# Mutating a minibinder against the methyltransferase RsmD

The target was the 16S rRNA (guanine(966)-N(2))-methyltransferase RsmD from Bacillota.

Target sequence: MRVISGDLKGRNIKGFTLEGTRPTMDRVKESMFSSIQTIIPDSIFLDLFAGSGSIGIEAISNGASKTYFVDNNKLAIQTIRENIETFNIKNKSEIIKMDYNDALKCFYNNNITFDVIFIDPPYAMHVINEILDKISNFKLLNNDGIVICEVDTNYLDEKVGDLSIYKSKKYGSSYLYFYKK

Starting binder sequence: DLVEKIEERFEGLTEEEAKELLEELKKEAEENGEDLTFIFFKYDDEDDDDEEVGYAVRDGNELTLIARYKRR

Predicted complex (target, then binder):
């Protein structure tokens, strides 16, 4: 798995043993970051189901001032830590070892808000609606900010709270949905 | 390592026991010159009467949830 754009372009991201067999992920990253390239510079980015940290690291490579990497899995956190050290981006990175629901509550209680929120959960569409509802109710999204959801279904609700779909893109069996206020 | 050992010490504790341990850890960190910060957060859901509280430890750029309790 590689950083595909920005200041860290071409560098390897440590991940699972199967990371090099899935070129579709690179195409999704390329399309997503091309679509948001005017927003990313100096932005606060949230990678809510970070895994290896691939998306959050790409955000930093494209000029995000800070990325929050959330994951509850110990091995994922170790992988994120190793990648952040390798890229020397610790000063732009917050690593949050919590499940997504606890992390959202923590952000709310600490008045932490975001310009871009990325959501790629391992679970079904109902979790995404719950997350979007909390983002809206907790007011976690800054003005002109966006939420991006990666899912394997061709349907998400057009509106959740004050968030509405303004763009969607299909990549084989994967979809990106873009929400704004 | 240090945060992992802290996580293990909170396993199975009641909230009262966790509060006592948290105060002990704050003193130990200060005495040892360790750069750890302990964070408490609380959430009240208007649709749910239950109150949830969480305790987390910050070590540099990493924040780890170490305990969570429902009050009621």
């Amino acid at each position: 798995m590689r950083v595909i754009s920005g200041d860290l372009k071409g560098r390897n991201i440590k991940g699972f043993t199967l990371e090099g067999t899935r070129p579709t992920m690179d195409r999704v990253k390329e399309s997503m970051f091309s679509s948001i390239q005017t927003i990313i510079p100096d932005s606060i980015f949230l990678d809510l189901f970070a895994g290896s940290g691939s998306i959050g690291i790409e955000a930093i490579s494209n000029g995000a001032s800070k990325t929050y990497f959330v994951d509850n899995n110990k091995l994922a956190i170790q992988t994120i830590r190793e990648n952040i050290e390798t890229f020397n981006i610790k000063n732009k990175s917050e690593i949050i070892k919590m499940d997504y629901n606890d992390a959202l509550k923590c952000f709310y209680n600490n008045n932490i808000t975001f310009d871009v929120i990325f959501i790629d959960p391992p679970y079904a569409m109902h979790v995404i609606n719950e997350i979007l509802d909390k983002i809206s109710n907790f007011k976690l999204l800054n003005n002109d900010g966006i939420v991006i959801c990666e899912v394997d279904t061709n349907y998400l609700d057009e509106k959740v709270g004050d968030l509405s779909i303004y763009k969607s893109k299909k990549y084989g069996s994967s979809y990106l949905y873009f929400y704004k206020k | 390592d240090l945060v992992e050992k802290i996580e293990e010490r909170f396993e199975g504790l009641t909230e009262e026991e966790a509060k006592e341990l948290l105060e002990e850890l704050k003193k130990e960190a200060e005495e040892n010159g360790e750069d750890l910060t302990f964070i408490f957060f609380k959430y009240d859901d208007e649709d749910d009467d239950d109150e949830e509280v969480g305790y987390a430890v910050r070590d540099g750029n990493e924040l780890t949830l170490i305990a969570r309790y429902k009050r009621r």

All structures and binding effects described here were computed, and none was measured.

## Arginine 58 to tyrosine

The binder was altered by mutating arginine 58 to tyrosine, and its predicted grip on the target loosened greatly. Arg58, on the binder's second strand, had formed a salt bridge with target Glu94. Tyrosine could not supply that positive charge, but the variant could not be placed reliably on the target, so what the ring did instead remained unknown. The starting design stayed the parent.

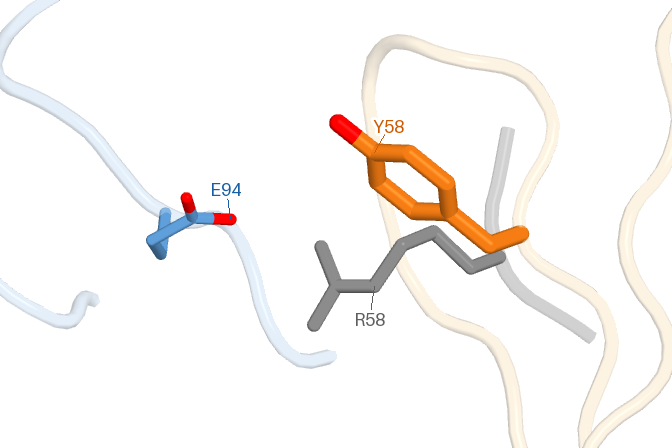
Arginine 58 to tyrosine, with the old side chain in gray, the new one in orange and target Glu94 in blue. Only one of the repeated predictions is pictured each time, with dashes for its possible hydrogen bonds; the discussion ignores those that don't recur across predictions.

## Alanine 56 to leucine

The outcome of mutating alanine 56 to leucine was a gain in predicted binding. Alanine, also on the second strand, had only grazed target Met98, and leucine did much the same. A larger hydrophobic side chain may have filled the space beside the methionine better, though the contacts did not show why it helped. This variant became the parent.

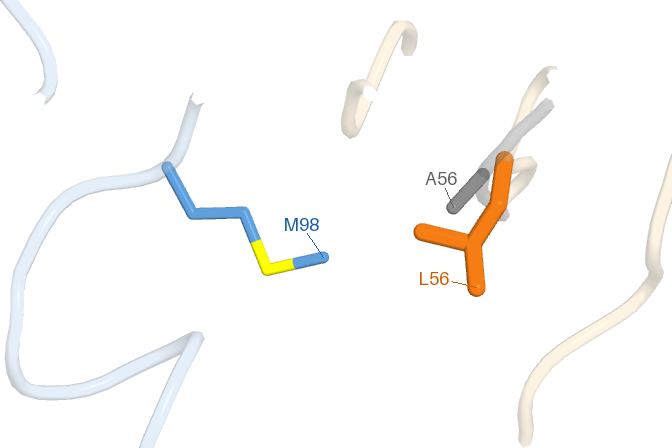
Alanine 56 to leucine, shown with target Met98.

## Glutamate 7 to leucine

With glutamate 7 changed to leucine, modelled binding was weaker than for the parent. Glu7, on the binder's first helix, had made a salt bridge with target Lys97, which leucine merely brushed. Binder Glu4 switched its own bridge from target Lys74 to Lys97, and the backbone of binder Lys42 lost a hydrogen bond to target Asn109. Borrowing a neighboring acid apparently did not make up the loss, and Glu7 was retained.

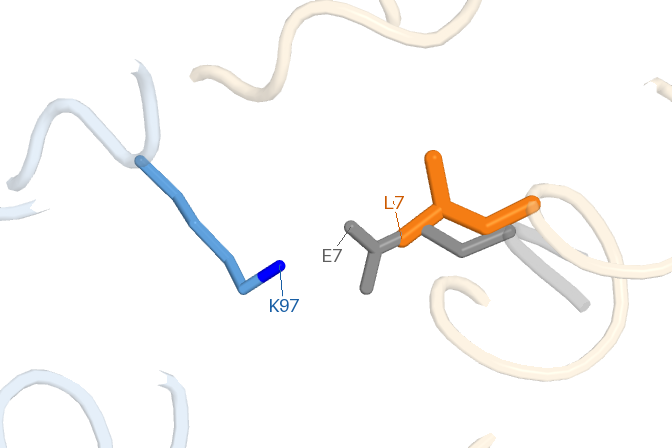
Glutamate 7 to leucine, shown with target Lys97.

## Glutamate 7 to arginine

Mutating glutamate 7 to arginine loosened the binder's predicted hold. A positive charge now sat close to target Lys97, where the salt bridge had been. Binder Glu4 again paired with that lysine, while binder Phe41 lost its packing against target Asn109. Together, the two substitutions suggested that the negative charge at position 7 mattered, and the parent was kept.

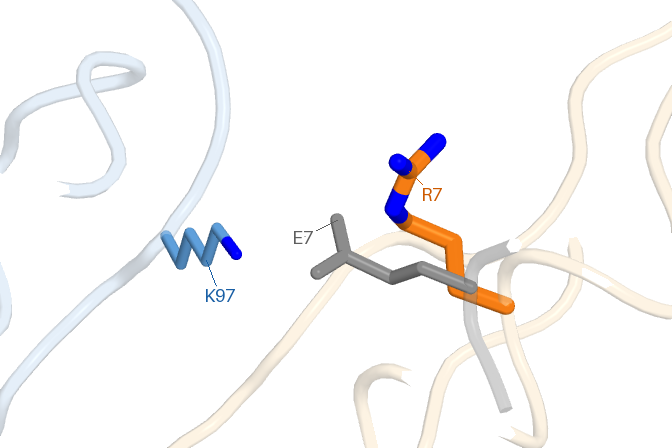
Glutamate 7 to arginine, shown with target Lys97.

## Tyrosine 43 to glutamate

The result of changing tyrosine 43 to glutamate was a loss of computed binding. From the binder's first strand, the tyrosine had rested against target Lys105, Tyr108 and Phe138. Glutamate stayed against Lys105, adding a salt bridge to it and a hydrogen bond to target Asn109, but gave up both aromatic partners.

Elsewhere, binder Phe41 and Lys42 lost their contacts with Asn109, and binder Glu4 gained a hydrogen bond to target Gln78. The new polar bonds were probably a poor trade for covering an aromatic patch, and Tyr43 stayed.

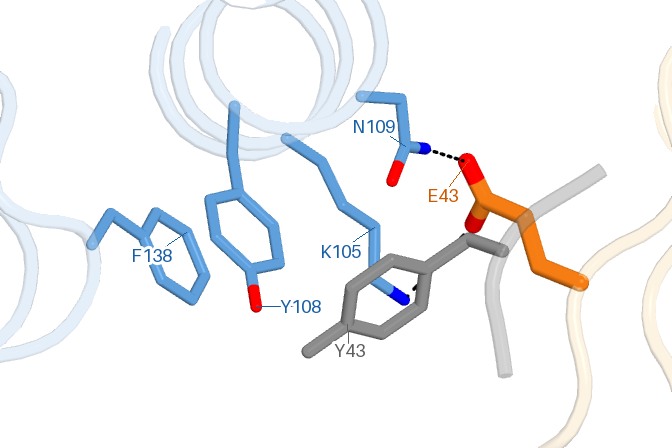
Tyrosine 43 to glutamate, shown with target Lys105, Tyr108, Asn109 and Phe138.

## Arginine 58 to glutamate

With arginine 58 mutated to glutamate, binding was predicted to be weaker than the parent's. The salt bridge to target Glu94 disappeared, and the new acid found no lasting partner. Both replacements at this position thus pointed to a need for positive charge, although the contacts did not explain why tyrosine had cost more. Arg58 was kept.

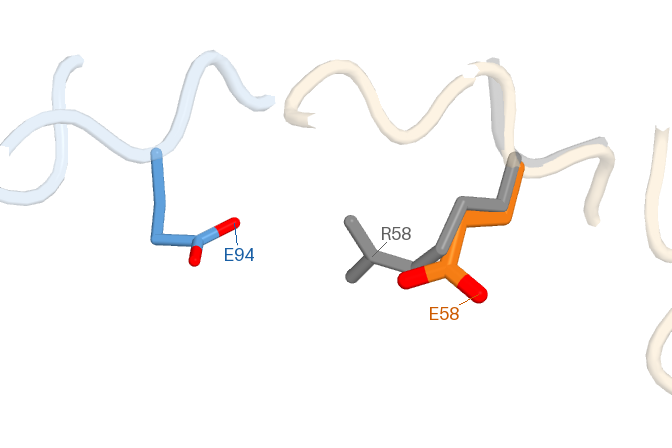
Arginine 58 to glutamate, shown with target Glu94.

## Aspartate 1 to proline

Changing aspartate 1 to proline left the binder's modelled grip about as it was. The aspartate, in the loop at the binder's amino terminus, had paired with target Arg81, whereas proline made no persistent contact. The bridge from binder Glu4 to target Lys74 went too. These ion pairs seemed to contribute little, perhaps because water competed for them. The mutation was not carried forward.

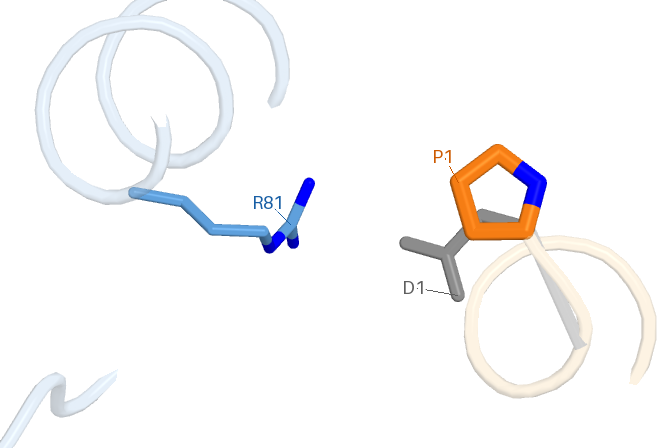
Aspartate 1 to proline, shown with target Arg81.

## Leucine 65 to arginine

The outcome of mutating leucine 65 to arginine was a drop in predicted binding. Leu65, on the binder's third strand, had made a backbone-to-backbone hydrogen bond with target Lys97 and lain against target Met98 and Asp102. Arginine preserved the backbone bond and the Met98 contact and formed a salt bridge with Asp102, while binder Leu56 settled against Met98. The cost of partly burying a charge beside the methionine plausibly outweighed these additions, and the variant was set aside.

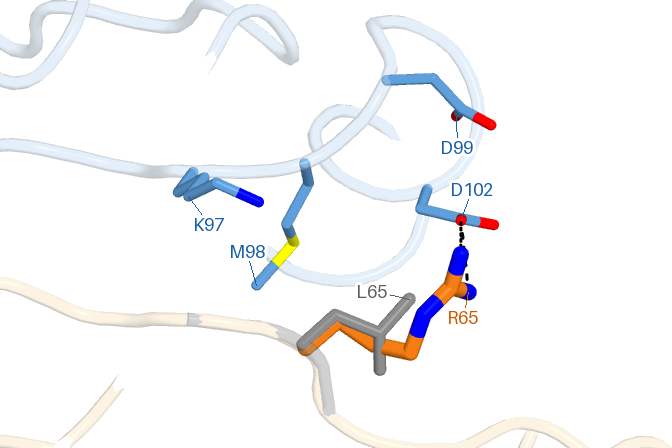
Leucine 65 to arginine, shown with target Lys97, Met98, Asp99 and Asp102.

## Glutamate 4 to isoleucine

With glutamate 4 changed to isoleucine, computed binding was far weaker than for the parent. This glutamate on the first helix had both packed against target Lys74 and formed a salt bridge with it; isoleucine only skimmed target Gln78. The bridge alone hardly explained so large a loss, since it had vanished harmlessly in the proline variant. Position 4 may have needed an acidic or polar group near the target's lysines, whatever its exact partner. Glu4 was retained.

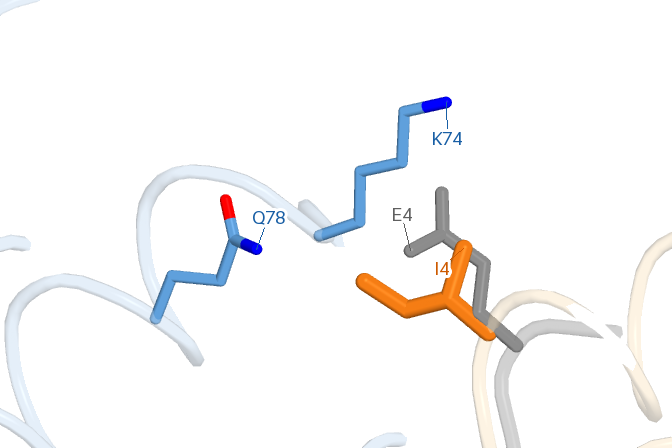
Glutamate 4 to isoleucine, shown with target Lys74 and Gln78.

## Threonine 64 to tryptophan

The binder was altered by mutating threonine 64 to tryptophan, and its predicted hold stayed much the same. Threonine, on the third strand, had leaned on target Lys97, and the larger indole also reached target Lys74 and Ile77. The salt bridge to Lys74 passed from binder Glu4 to Glu7. There was evidently room for a bulky ring, but the extra contact brought no clear benefit, and the parent stood.

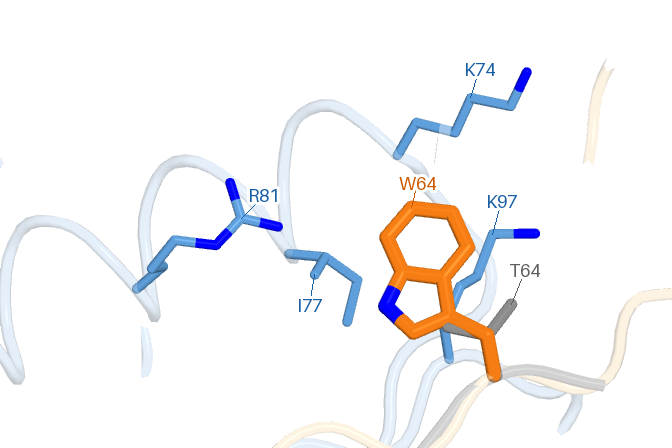
Threonine 64 to tryptophan, shown with target Lys74, Ile77, Arg81 and Lys97.

## Phenylalanine 41 to arginine

Changing phenylalanine 41 to arginine resulted in a loss of modelled binding. The ring, on the first strand, had packed against Cys106 and Asn109 on a target helix. Arginine instead lay against target Asn110 and hydrogen bonded to it. Binder Asn61 also lost its packing with target Lys90, and binder Leu65 its backbone bond to target Lys97, suggesting that the ring helped seat the wider interface. Phe41 stayed.

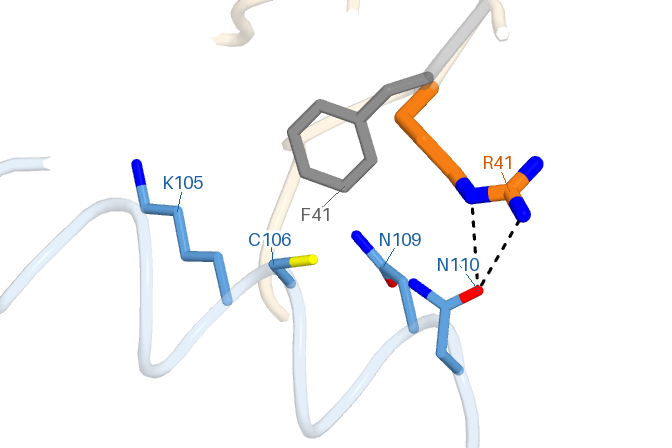
Phenylalanine 41 to arginine, shown with target Lys105, Cys106, Asn109 and Asn110.

## Leucine 65 to methionine

With leucine 65 mutated to methionine, predicted binding was stronger than for the parent. Methionine kept the backbone bond to target Lys97 and the packing against target Met98 and Asp102, while binder Phe41 lost its packing with target Asn109. These contacts did not account for the gain. A flexible side chain may have fitted the same surface more comfortably, without the charge that arginine had brought. This variant, carrying Leu56 and Met65, became the parent.

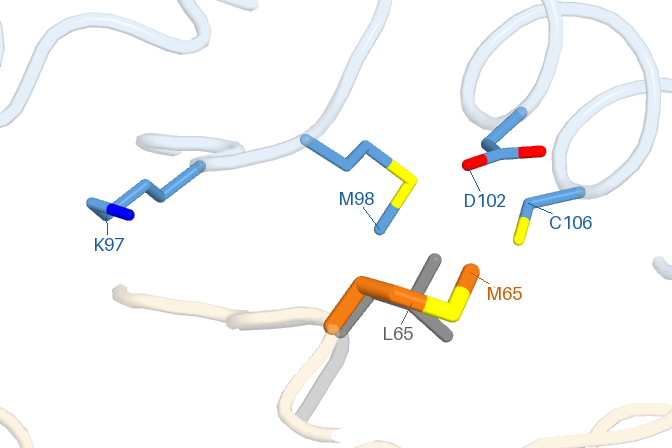
Leucine 65 to methionine, shown with target Lys97, Met98, Asp102 and Cys106.

## Glycine 60 to aspartate

Mutating glycine 60 to aspartate left the computed grip essentially unchanged. The glycine, in the loop between the binder's second and third strands, had no stable target partner. Aspartate packed against target Lys90 and formed a salt bridge with it. That pair may have been too exposed to count, or offset by the loss of glycine's backbone freedom in the turn. The mutation was not adopted.

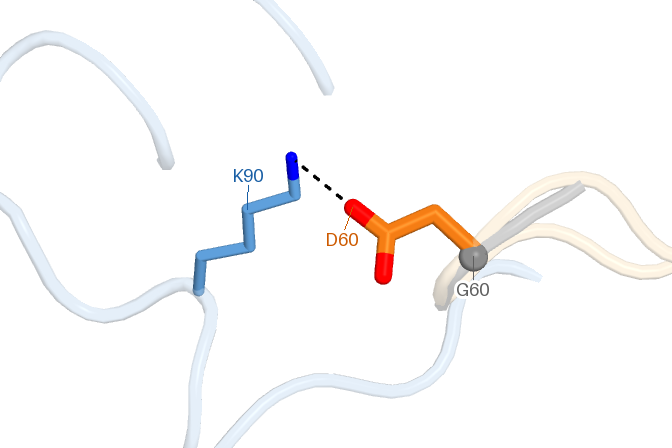
Glycine 60 to aspartate, shown with target Lys90.

## Glutamate 52 to aspartate

The outcome of changing glutamate 52 to aspartate was no real change in predicted binding. On the second strand, Glu52 had bridged to target Lys105 while sitting near the like charge of target Asp102. The shorter acid kept the bridge and avoided that close approach, so the repulsion had probably been mild. The parent kept Glu52.

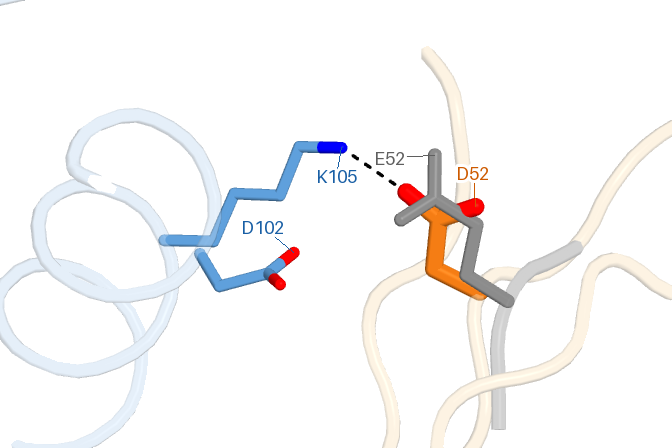
Glutamate 52 to aspartate, shown with target Asp102 and Lys105.

## Threonine 64 to tryptophan, revisited

With threonine 64 changed to tryptophan, this time alongside Met65, modelled binding was about the same as the parent's. The indole again added target Lys74 and Ile77 to threonine's contact with Lys97. Binder Glu8 gained a salt bridge to Lys74, and binder Leu56 packed against target Met98. Once more a broader contact surface brought no evident advantage, and Thr64 remained.

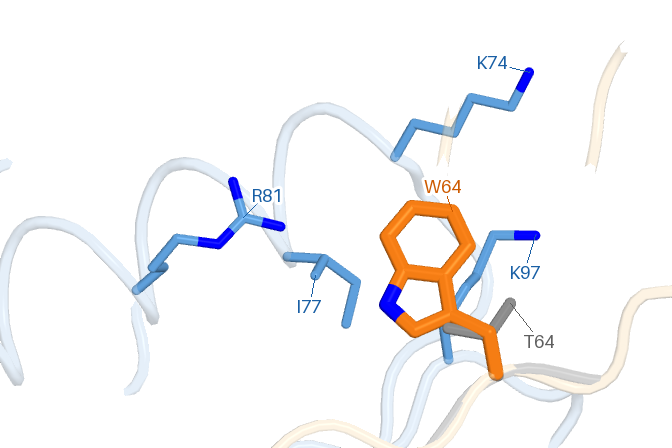
Threonine 64 to tryptophan in the Met65 parent, shown with target Lys74, Ile77, Arg81 and Lys97.

## Glutamate 62 to leucine

The binder was altered by mutating glutamate 62 to leucine, which kept its predicted grip roughly as it was. Glu62, on the third strand, had packed against target Arg81 and Ile95 and formed a salt bridge with the arginine. Leucine preserved the packing without the bridge, suggesting that the charge was dispensable here. The mutation was not carried forward.

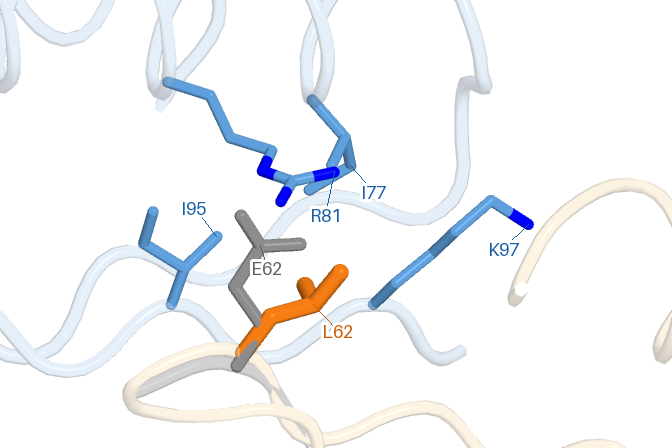
Glutamate 62 to leucine, shown with target Ile77, Arg81, Ile95 and Lys97.

## The final design

The best design overall carried two mutations, alanine 56 to leucine and leucine 65 to methionine. It was predicted to bind far better than the starting design, and its interface was modelled with confidence.

Final binder sequence: DLVEKIEERFEGLTEEEAKELLEELKKEAEENGEDLTFIFFKYDDEDDDDEEVGYLVRDGNELTMIARYKRR

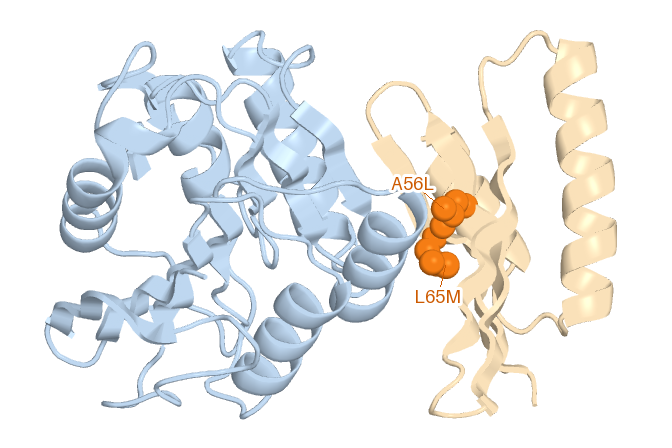
The final complex, with the target in pale blue, the binder in pale orange and the mutated side chains Leu56 and Met65 as orange spheres.

## What the predictions favored against RsmD

The favored binder paired its third strand with a target strand, through backbone hydrogen bonds from binder Asn61, Leu63 and Met65 to target Ile95 and Lys97. Around target Met98, the predictions preferred nonpolar side chains, with leucine over alanine at binder position 56 and methionine over leucine at 65. They also favored keeping the binder's aromatic rings, Phe41 against target Lys105 and Cys106, and Tyr43 against target Lys105, Tyr108 and Phe138.

Around this core, the preferred binder charges were arginine at 58 facing target Glu94, and glutamates at 4 and 7 facing target Lys74 and Lys97. The changes to avoid were removing or reversing those charges and putting charged residues at packing positions 41, 43 and 65, even where new polar bonds formed. Binder positions 1, 52, 60, 62 and 64 tolerated the substitutions tried, but neither an added salt bridge nor extra bulk there improved predicted binding.